The target is a DUF2017 family protein from Saccharothrix.

Target sequence: MPAEDRAPRAAGAPLAAQGPGARRWEARVICWDRVGDELVVGVFEQDEIALLREYATLFKRLVRQRLDSHEPVELLGVRVGLALPASVVEDERLLALLRHHLGADADDHELVRREPECLRAVVDRLDVVLATLPPEGSGVVVLDDVAQARAWLDAGRDVITVMSAAAGAGGPDTVERTAVTIAWLAELLDRLHDHATREADSSAIPW

Starting binder: MKRRSEAIRERIQEKAAEFRAAIRNGEIGRDNIDEAFEERVRPAAEDFEGDDLSPETKIIMLRLLKFVLRVLLFRYRRR

Predicted structure:
Amino acid sequence: MPAEDRAPRAAGAPLAAQGPGARRWEARVICWDRVGDELVVGVFEQDEIALLREYATLFKRLVRQRLDSHEPVELLGVRVGLALPASVVEDERLLALLRHHLGADADDHELVRREPECLRAVVDRLDVVLATLPPEGSGVVVLDDVAQARAWLDAGRDVITVMSAAAGAGGPDTVERTAVTIAWLAELLDRLHDHATREADSSAIPW
Amino acid sequence: MKRRSEAIRERIQEKAAEFRAAIRNGEIGRDNIDEAFEERVRPAAEDFEGDDLSPETKIIMLRLLKFVLRVLLFRYRRR
């Protein structure tokens, strides 16, 4: 039997069935705000920051492990050649990620050829997220240009894609917990998108 | 020398930590939020010590610190 069905389960997994209207996000309208043309600010609880840092770190490691397996060949002490994978990635999570960026219809040649640049871009965006997460104690994210906001949006969608693929491999409890986390991330990203693409509005906060 | 946005980020993050502590300690609550604005938010925006700050920068700081305080109070749950 696959071991994933025997993984310890969290007692009282209480939020598994809650849909998009879960009240724990009552403050999400005020989670992000835009001030002037320059700044988007998000206010988070400490456990939310810790969760974001954990996922960004874990997914960066997943992607880096695949990229590192593409090590260039050395000739006469000089690195030569392209760091390309020998074949299409077998990890379904990474395959889903590649198809997210390259299209569902991408053939094997495209998946192999485009993998290094695609995965490097994913790592770069996760690095922006990690670099913009606040120090312990504040809980405030400040994004100071469109590129940082776009990196958050793209990295978050990458995380959702990988989580969705990973959930397909687990049992029902894993699917349930993953759905709650995905819903949380999707709401966070939808609100960020609204504020990052809108003209500055000094009245964005109901006060 | 820091960019304006980096200086703003650092000040906001510093004050957010201070606001969280004050809320947790009961010094700031929903019943005295106007007083907290005048005693904590306004000085934090006005005392921001970057190079010759424009009036626009002080308004941005004031707006952001008000937003941060309101969100922190709204989301606060006693432990």

Every structure and binding effect here is a model's prediction, presumably a reasonable guess, and none has been measured.

Q: Binder A16, in helix 1, rests against target S138 and V140. Should A16L be avoided?

A: Yes, predicted binding drops sharply, and the model cannot place the binder reliably. Alanine probably fits a space too tight for leucine. The starting design remains the running best.

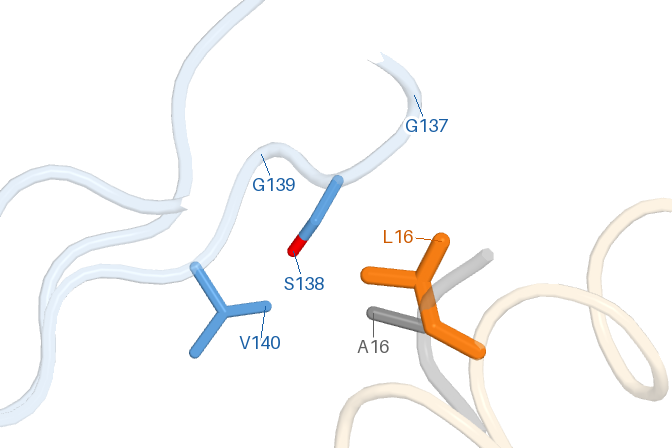
A16L beside target S138 and V140, with the old side chain gray, the new one orange and target residues blue. Here and below, any dashes link polar atoms that lie close in one sampled model; the discussion ignores those that don't recur across predictions.

Q: Binder Q13 touches target P134 and S138 and hydrogen-bonds to the V140 backbone, while binder L64, in helix 3, touches target V35 and V41. Would you keep Q13H+L64I or drop it?

A: Keep it; predicted binding improves, making this the running best. H13 adds target P135 and hydrogen-bonds to S138 instead, while I64 adds target L39. Either a ring against the prolines or a better hydrophobic fit could be responsible.

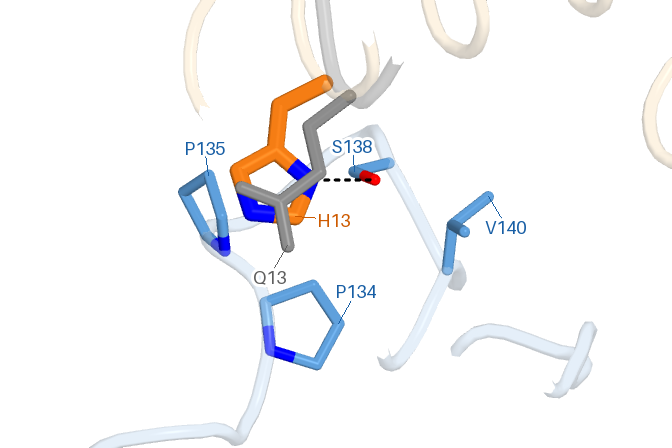
Q13H with target P134, P135 and S138.

Q: Binder I12 lies against target V140 and V142, binder L69 has no lasting contact, and binder R70 touches target W207. Is I12K+L69V+R70K expected to keep, gain or lose binding?

A: It is likely to lose a great deal, and no dependable placement emerges. A charge pressed against valines makes I12K the main suspect, though the swaps are not tested separately.

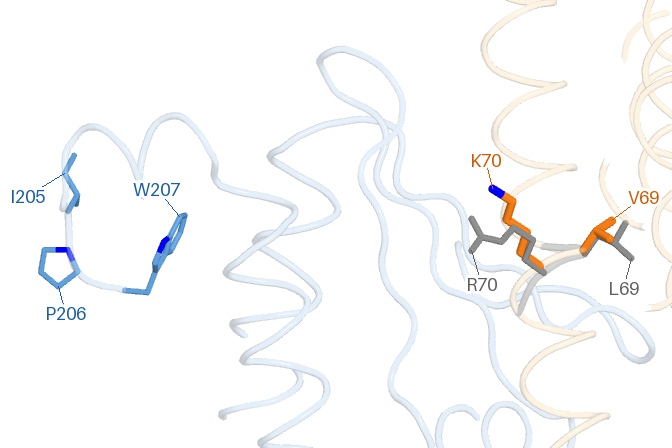
R70K and L69V with target I205, P206 and W207.

Q: Binder R9 touches target V142, hydrogen-bonds to its backbone and to Q148, and forms a salt bridge with D144. Binder A17 grazes target G137, and binder R79 pairs with target E45. Is R9I+A17L+R79M stronger or weaker than the running best?

A: Neither; it is predicted to be about on par and is not adopted. I9 keeps only target V142, L17 meets target G137 and S138, and M79 loses contact. New packing may offset the lost polar bonds.

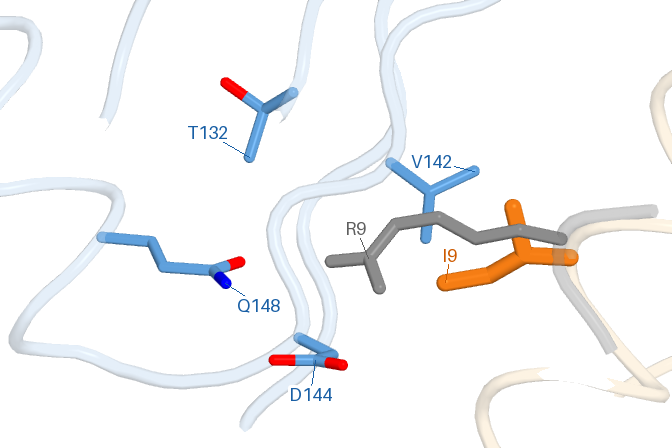
R9I with target V142, D144 and Q148.

Q: Binder R20, in helix 1, hydrogen-bonds to the backbone of target F44, G137 and S138 and pairs with E45. Should R20S be avoided?

A: Not necessarily; it is predicted to be neutral, so the running best stands. S20 only brushes target G137. Arginine's bonds may gain little over those both partners could make with water.

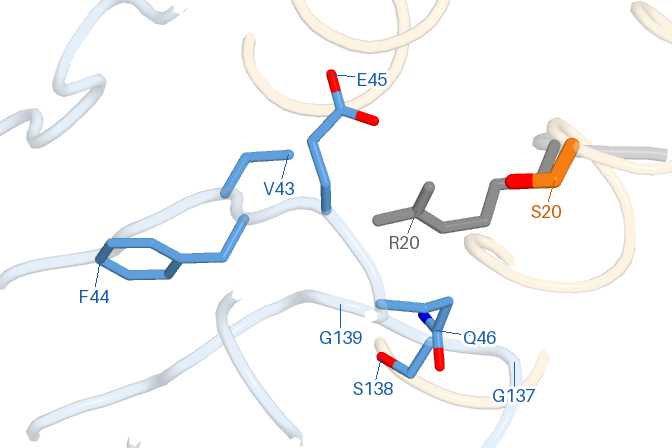
R20S with target F44, E45, G137 and S138.

Q: Binder H13 touches target P134 and P135 and hydrogen-bonds to S138, binder F74 touches target V29, and binder R79 pairs with target E45. Would you keep H13L+F74Y+R79N or drop it?

A: Drop it; predicted binding suffers. L13 gains target V140 but loses P135 and the hydrogen bond, Y74 merely skims target E26, and N79 has no stable partner. Since an earlier candidate tolerated losing R79, positions 13 and 74 are likelier causes.

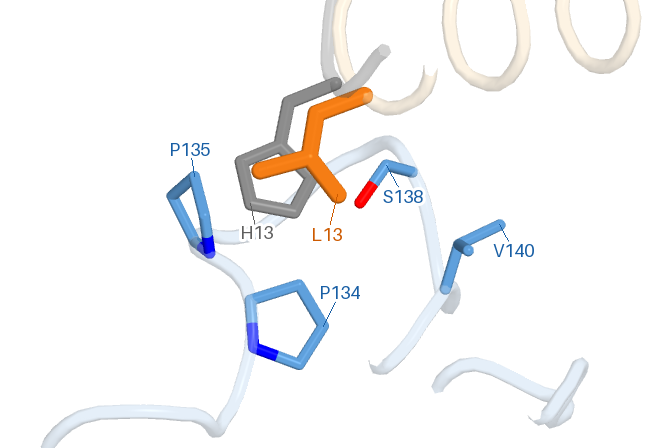
H13L with target P134, P135, S138 and V140.

Q: In helix 3, binder F67 lies against target W32, D33, V41, V43 and I205, and binder R70 against target W207. Is F67Y+R70G expected to keep, gain or lose binding?

A: It is likely to keep it, leaving the running best unchanged. Y67 hydrogen-bonds to the target W32 backbone and touches D33, V43 and P206, while G70 hardly reaches the target. The retained ring may suffice, and the W207 contact looks dispensable.

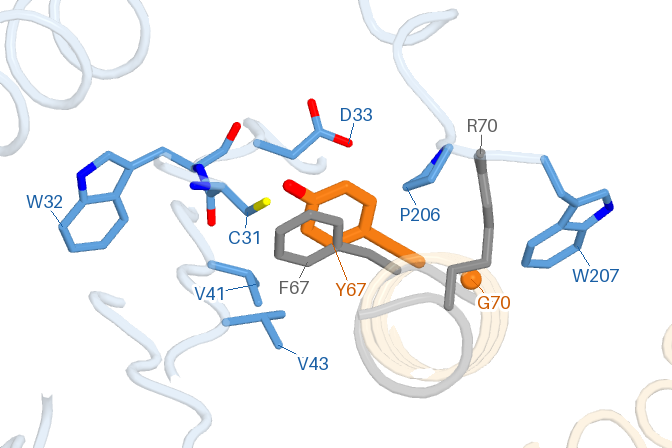
F67Y and R70G with target W32, D33, V43 and W207.

Q: Binder R75, in helix 3, forms salt bridges with target E45 and E48 and hydrogen-bonds to the V43 backbone. Is R75F stronger or weaker than the running best?

A: Stronger, by prediction, and it becomes the running best. F75 settles against target C31, V43, F44 and E45. Despite the nearby acids, covering this largely hydrophobic patch seems worth more than the salt bridges.

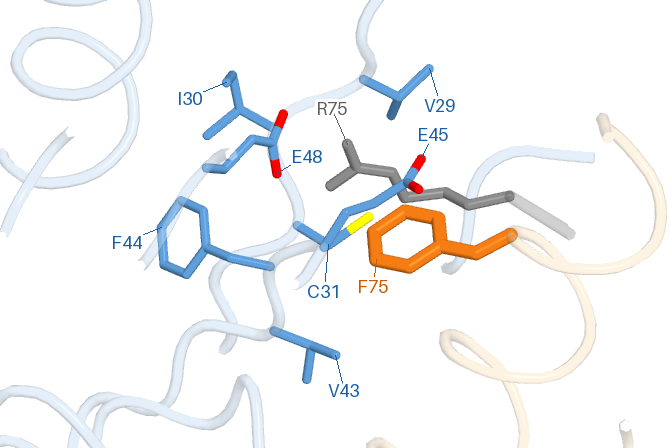
R75F with target C31, V43, F44 and E45.

Q: Binder I12 touches target V140 and V142, binder R63 touches target V35, and binder F67 spans target C31, W32, D33, V41 and V43. Should I12L+R63S+F67W be avoided?

A: Yes, predicted binding falls steeply. L12 loses target V140 and scarcely reaches V142, S63 loses contact, and W67 keeps the same neighbours. Poorer packing at 12 or 63 could explain this, as could crowding by tryptophan.

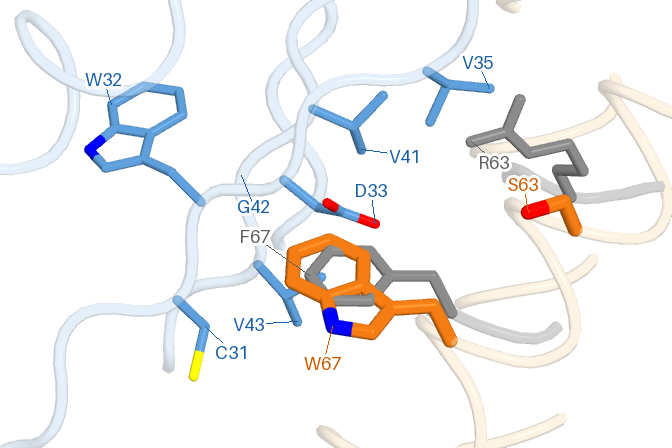
F67W and R63S with target W32, D33, V35 and V43.

Q: Binder R20 now touches target Q46 and hydrogen-bonds to the G137 backbone, while binder F37, in helix 2, makes no consistent contact. Would you keep R20Q+F37Y or drop it?

A: Either way; predicted binding hardly shifts, and the running best stays. Q20 hydrogen-bonds to the backbone of target G137 and S138, and Y37 remains off the interface. Position 20 again seems not to need a charge.

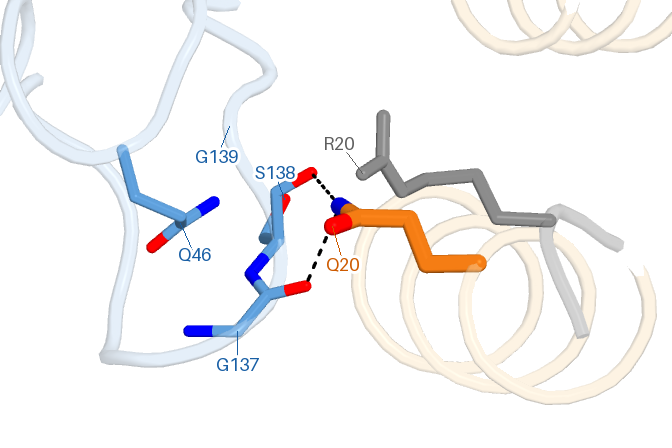
R20Q with target Q46, G137 and S138.

Q: Binder R9 bonds with target V142, D144 and Q148, and binder I12 sits on target V140 and V142. Is R9K+I12R expected to keep, gain or lose binding?

A: It is likely to lose heavily, with no trustworthy bound arrangement. Position 9 tolerated isoleucine in another candidate, so suspicion again falls on a long, charged side chain at 12.

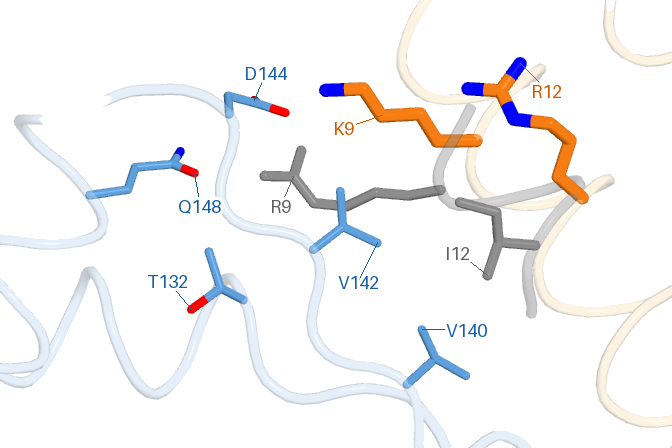
R9K and I12R, laid onto the earlier design's pose, with target V140, V142 and D144.

Q: Binder R20 contacts target Q46 and G137, binder M61 has no regular partner, and binder F74 touches target V29. Is R20Q+M61L+F74M stronger or weaker than the running best?

A: Neither; the model puts it about level, and it is set aside. Q20 again bonds to the target backbone, L61 stays out of contact, and M74 retains target V29. That valine apparently does not need an aromatic partner.

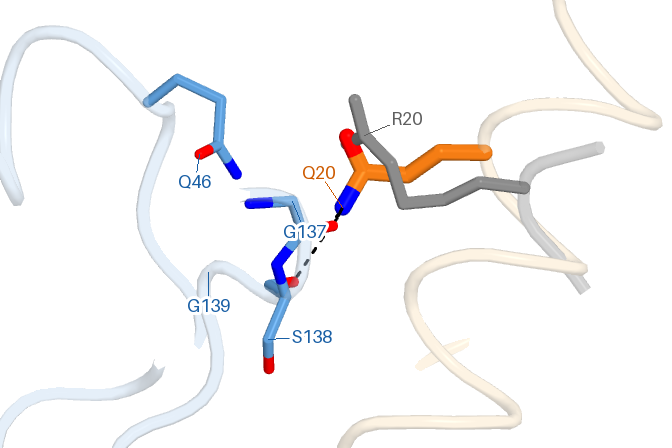
R20Q with target Q46, G137, S138 and G139.

Q: Binder S5, in helix 1, hydrogen-bonds to target D144, and binder F75 covers target C31, V43, F44 and E45. Should S5A+F75M be avoided?

A: Not necessarily; the predicted effect is neutral, and the running best holds. A5 touches target D144 without the hydrogen bond, and M75 keeps all its predecessor's partners except C31. Methionine is plausibly large enough to substitute here.

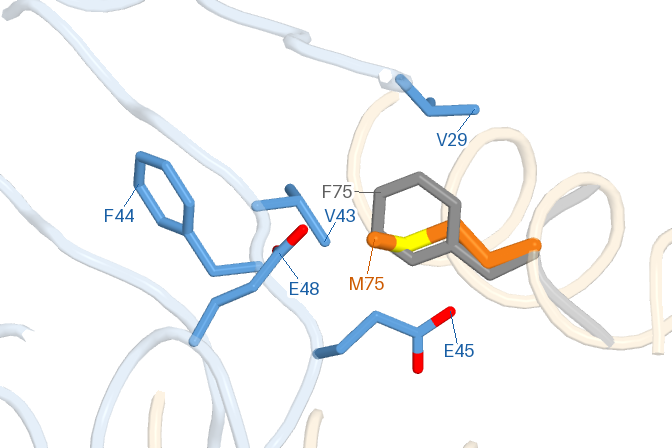
F75M, with the old binder laid onto the new pose, beside target V43, F44 and E45.

Q: Binder I12 touches target V140 and V142, binder R63 touches target V35, and binder F74 touches target V29. Would you keep I12V+R63E+F74M or drop it?

A: Keep it; computed binding improves, giving a new running best. V12 retains only target V140, while E63 and M74 keep the same partners. These contacts do not explain the gain. F74M appeared in a neutral candidate, which points tentatively to the smaller residue at 12 or the charge reversal at 63.

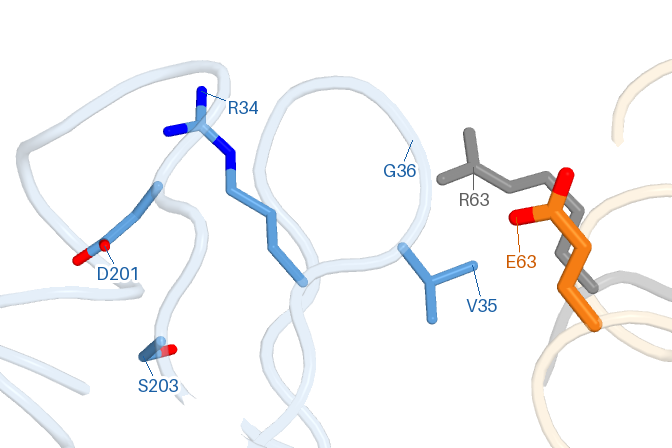
R63E with target R34, V35 and G36.

Q: Binder V12 touches target V140, the binder's own V41 in helix 2 has no lasting contact, and binder F75 covers target V43, F44 and E45. Is V12I+V41I+F75M expected to keep, gain or lose binding?

A: It is likely to lose binding, so it is discarded. The swapped positions keep their contacts, leaving the cause unclear. F75M was tolerated alongside S5A, so extra bulk at 12 or a change within the binder at 41 may matter.

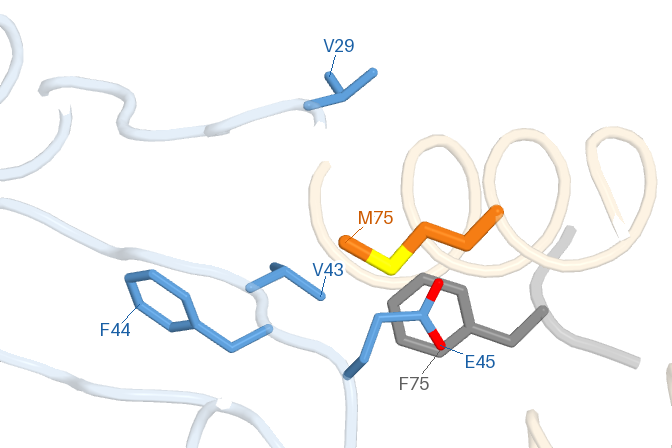
F75M with target V43, F44 and E45.

Q: Binder V12 touches target V140, binder I64 sits among target V35, L39 and V41, and binder F75 covers target V43, F44 and E45. Is V12I+I64Y+F75V stronger or weaker than the running best?

A: Far weaker, by prediction, and the model finds no convincing way to dock it. Tyrosine may overfill the space at 64, while valine may leave the patch at 75 uncovered.

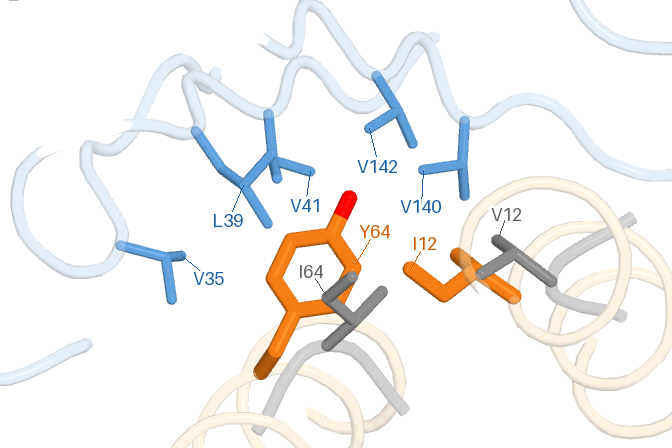
I64Y and V12I with target V35, L39, V41 and V140.

The best design overall carries I12V+Q13H+R63E+L64I+F74M+R75F. It is predicted to bind far better than the start, with a confidently modelled interface.

Its sequence: MKRRSEAIRERVHEKAAEFRAAIRNGEIGRDNIDEAFEERVRPAAEDFEGDDLSPETKIIMLEILKFVLRVLLMFYRRR

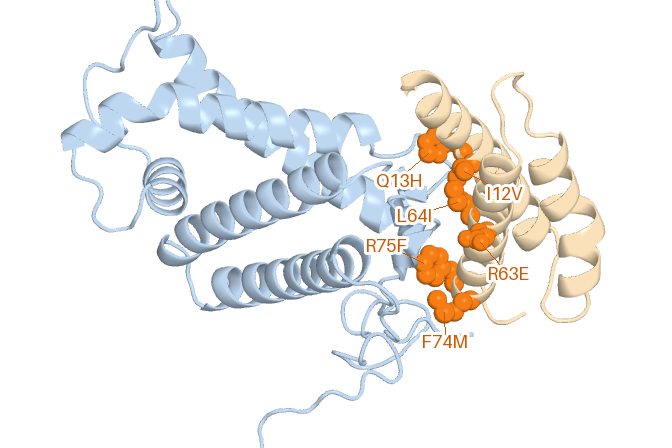
The whole final complex, with the target pale blue, the binder pale orange and side chains that differ from the start as orange spheres.

The predictions favor a binder that covers the target's hydrophobic strands with helices 1 and 3. On helix 1, they favor compact V12 against target V140, small A16 against target S138, and H13 beside target P134 and P135. Binder R9 reaches target D144 and Q148, although its bonds look replaceable, and position 20 accepts smaller polar residues.

On helix 3, they favor I64 among target V35, L39 and V41, phenylalanine or perhaps tyrosine at 67 near target W32 and V43, and a large hydrophobic residue at 75, preferably phenylalanine, over target V43 and F44. Binder V68, V71 and L72 complete this surface but were never varied, while E63 and M74 enter only as part of a group.

The clearest thing to avoid is leucine at 16. With less certainty, because the swaps came in groups, the predictions also argue against positive charge or leucine at 12, tyrosine at 64, tryptophan at 67 and valine at 75. Overall, they reward close hydrophobic fit more than salt bridges.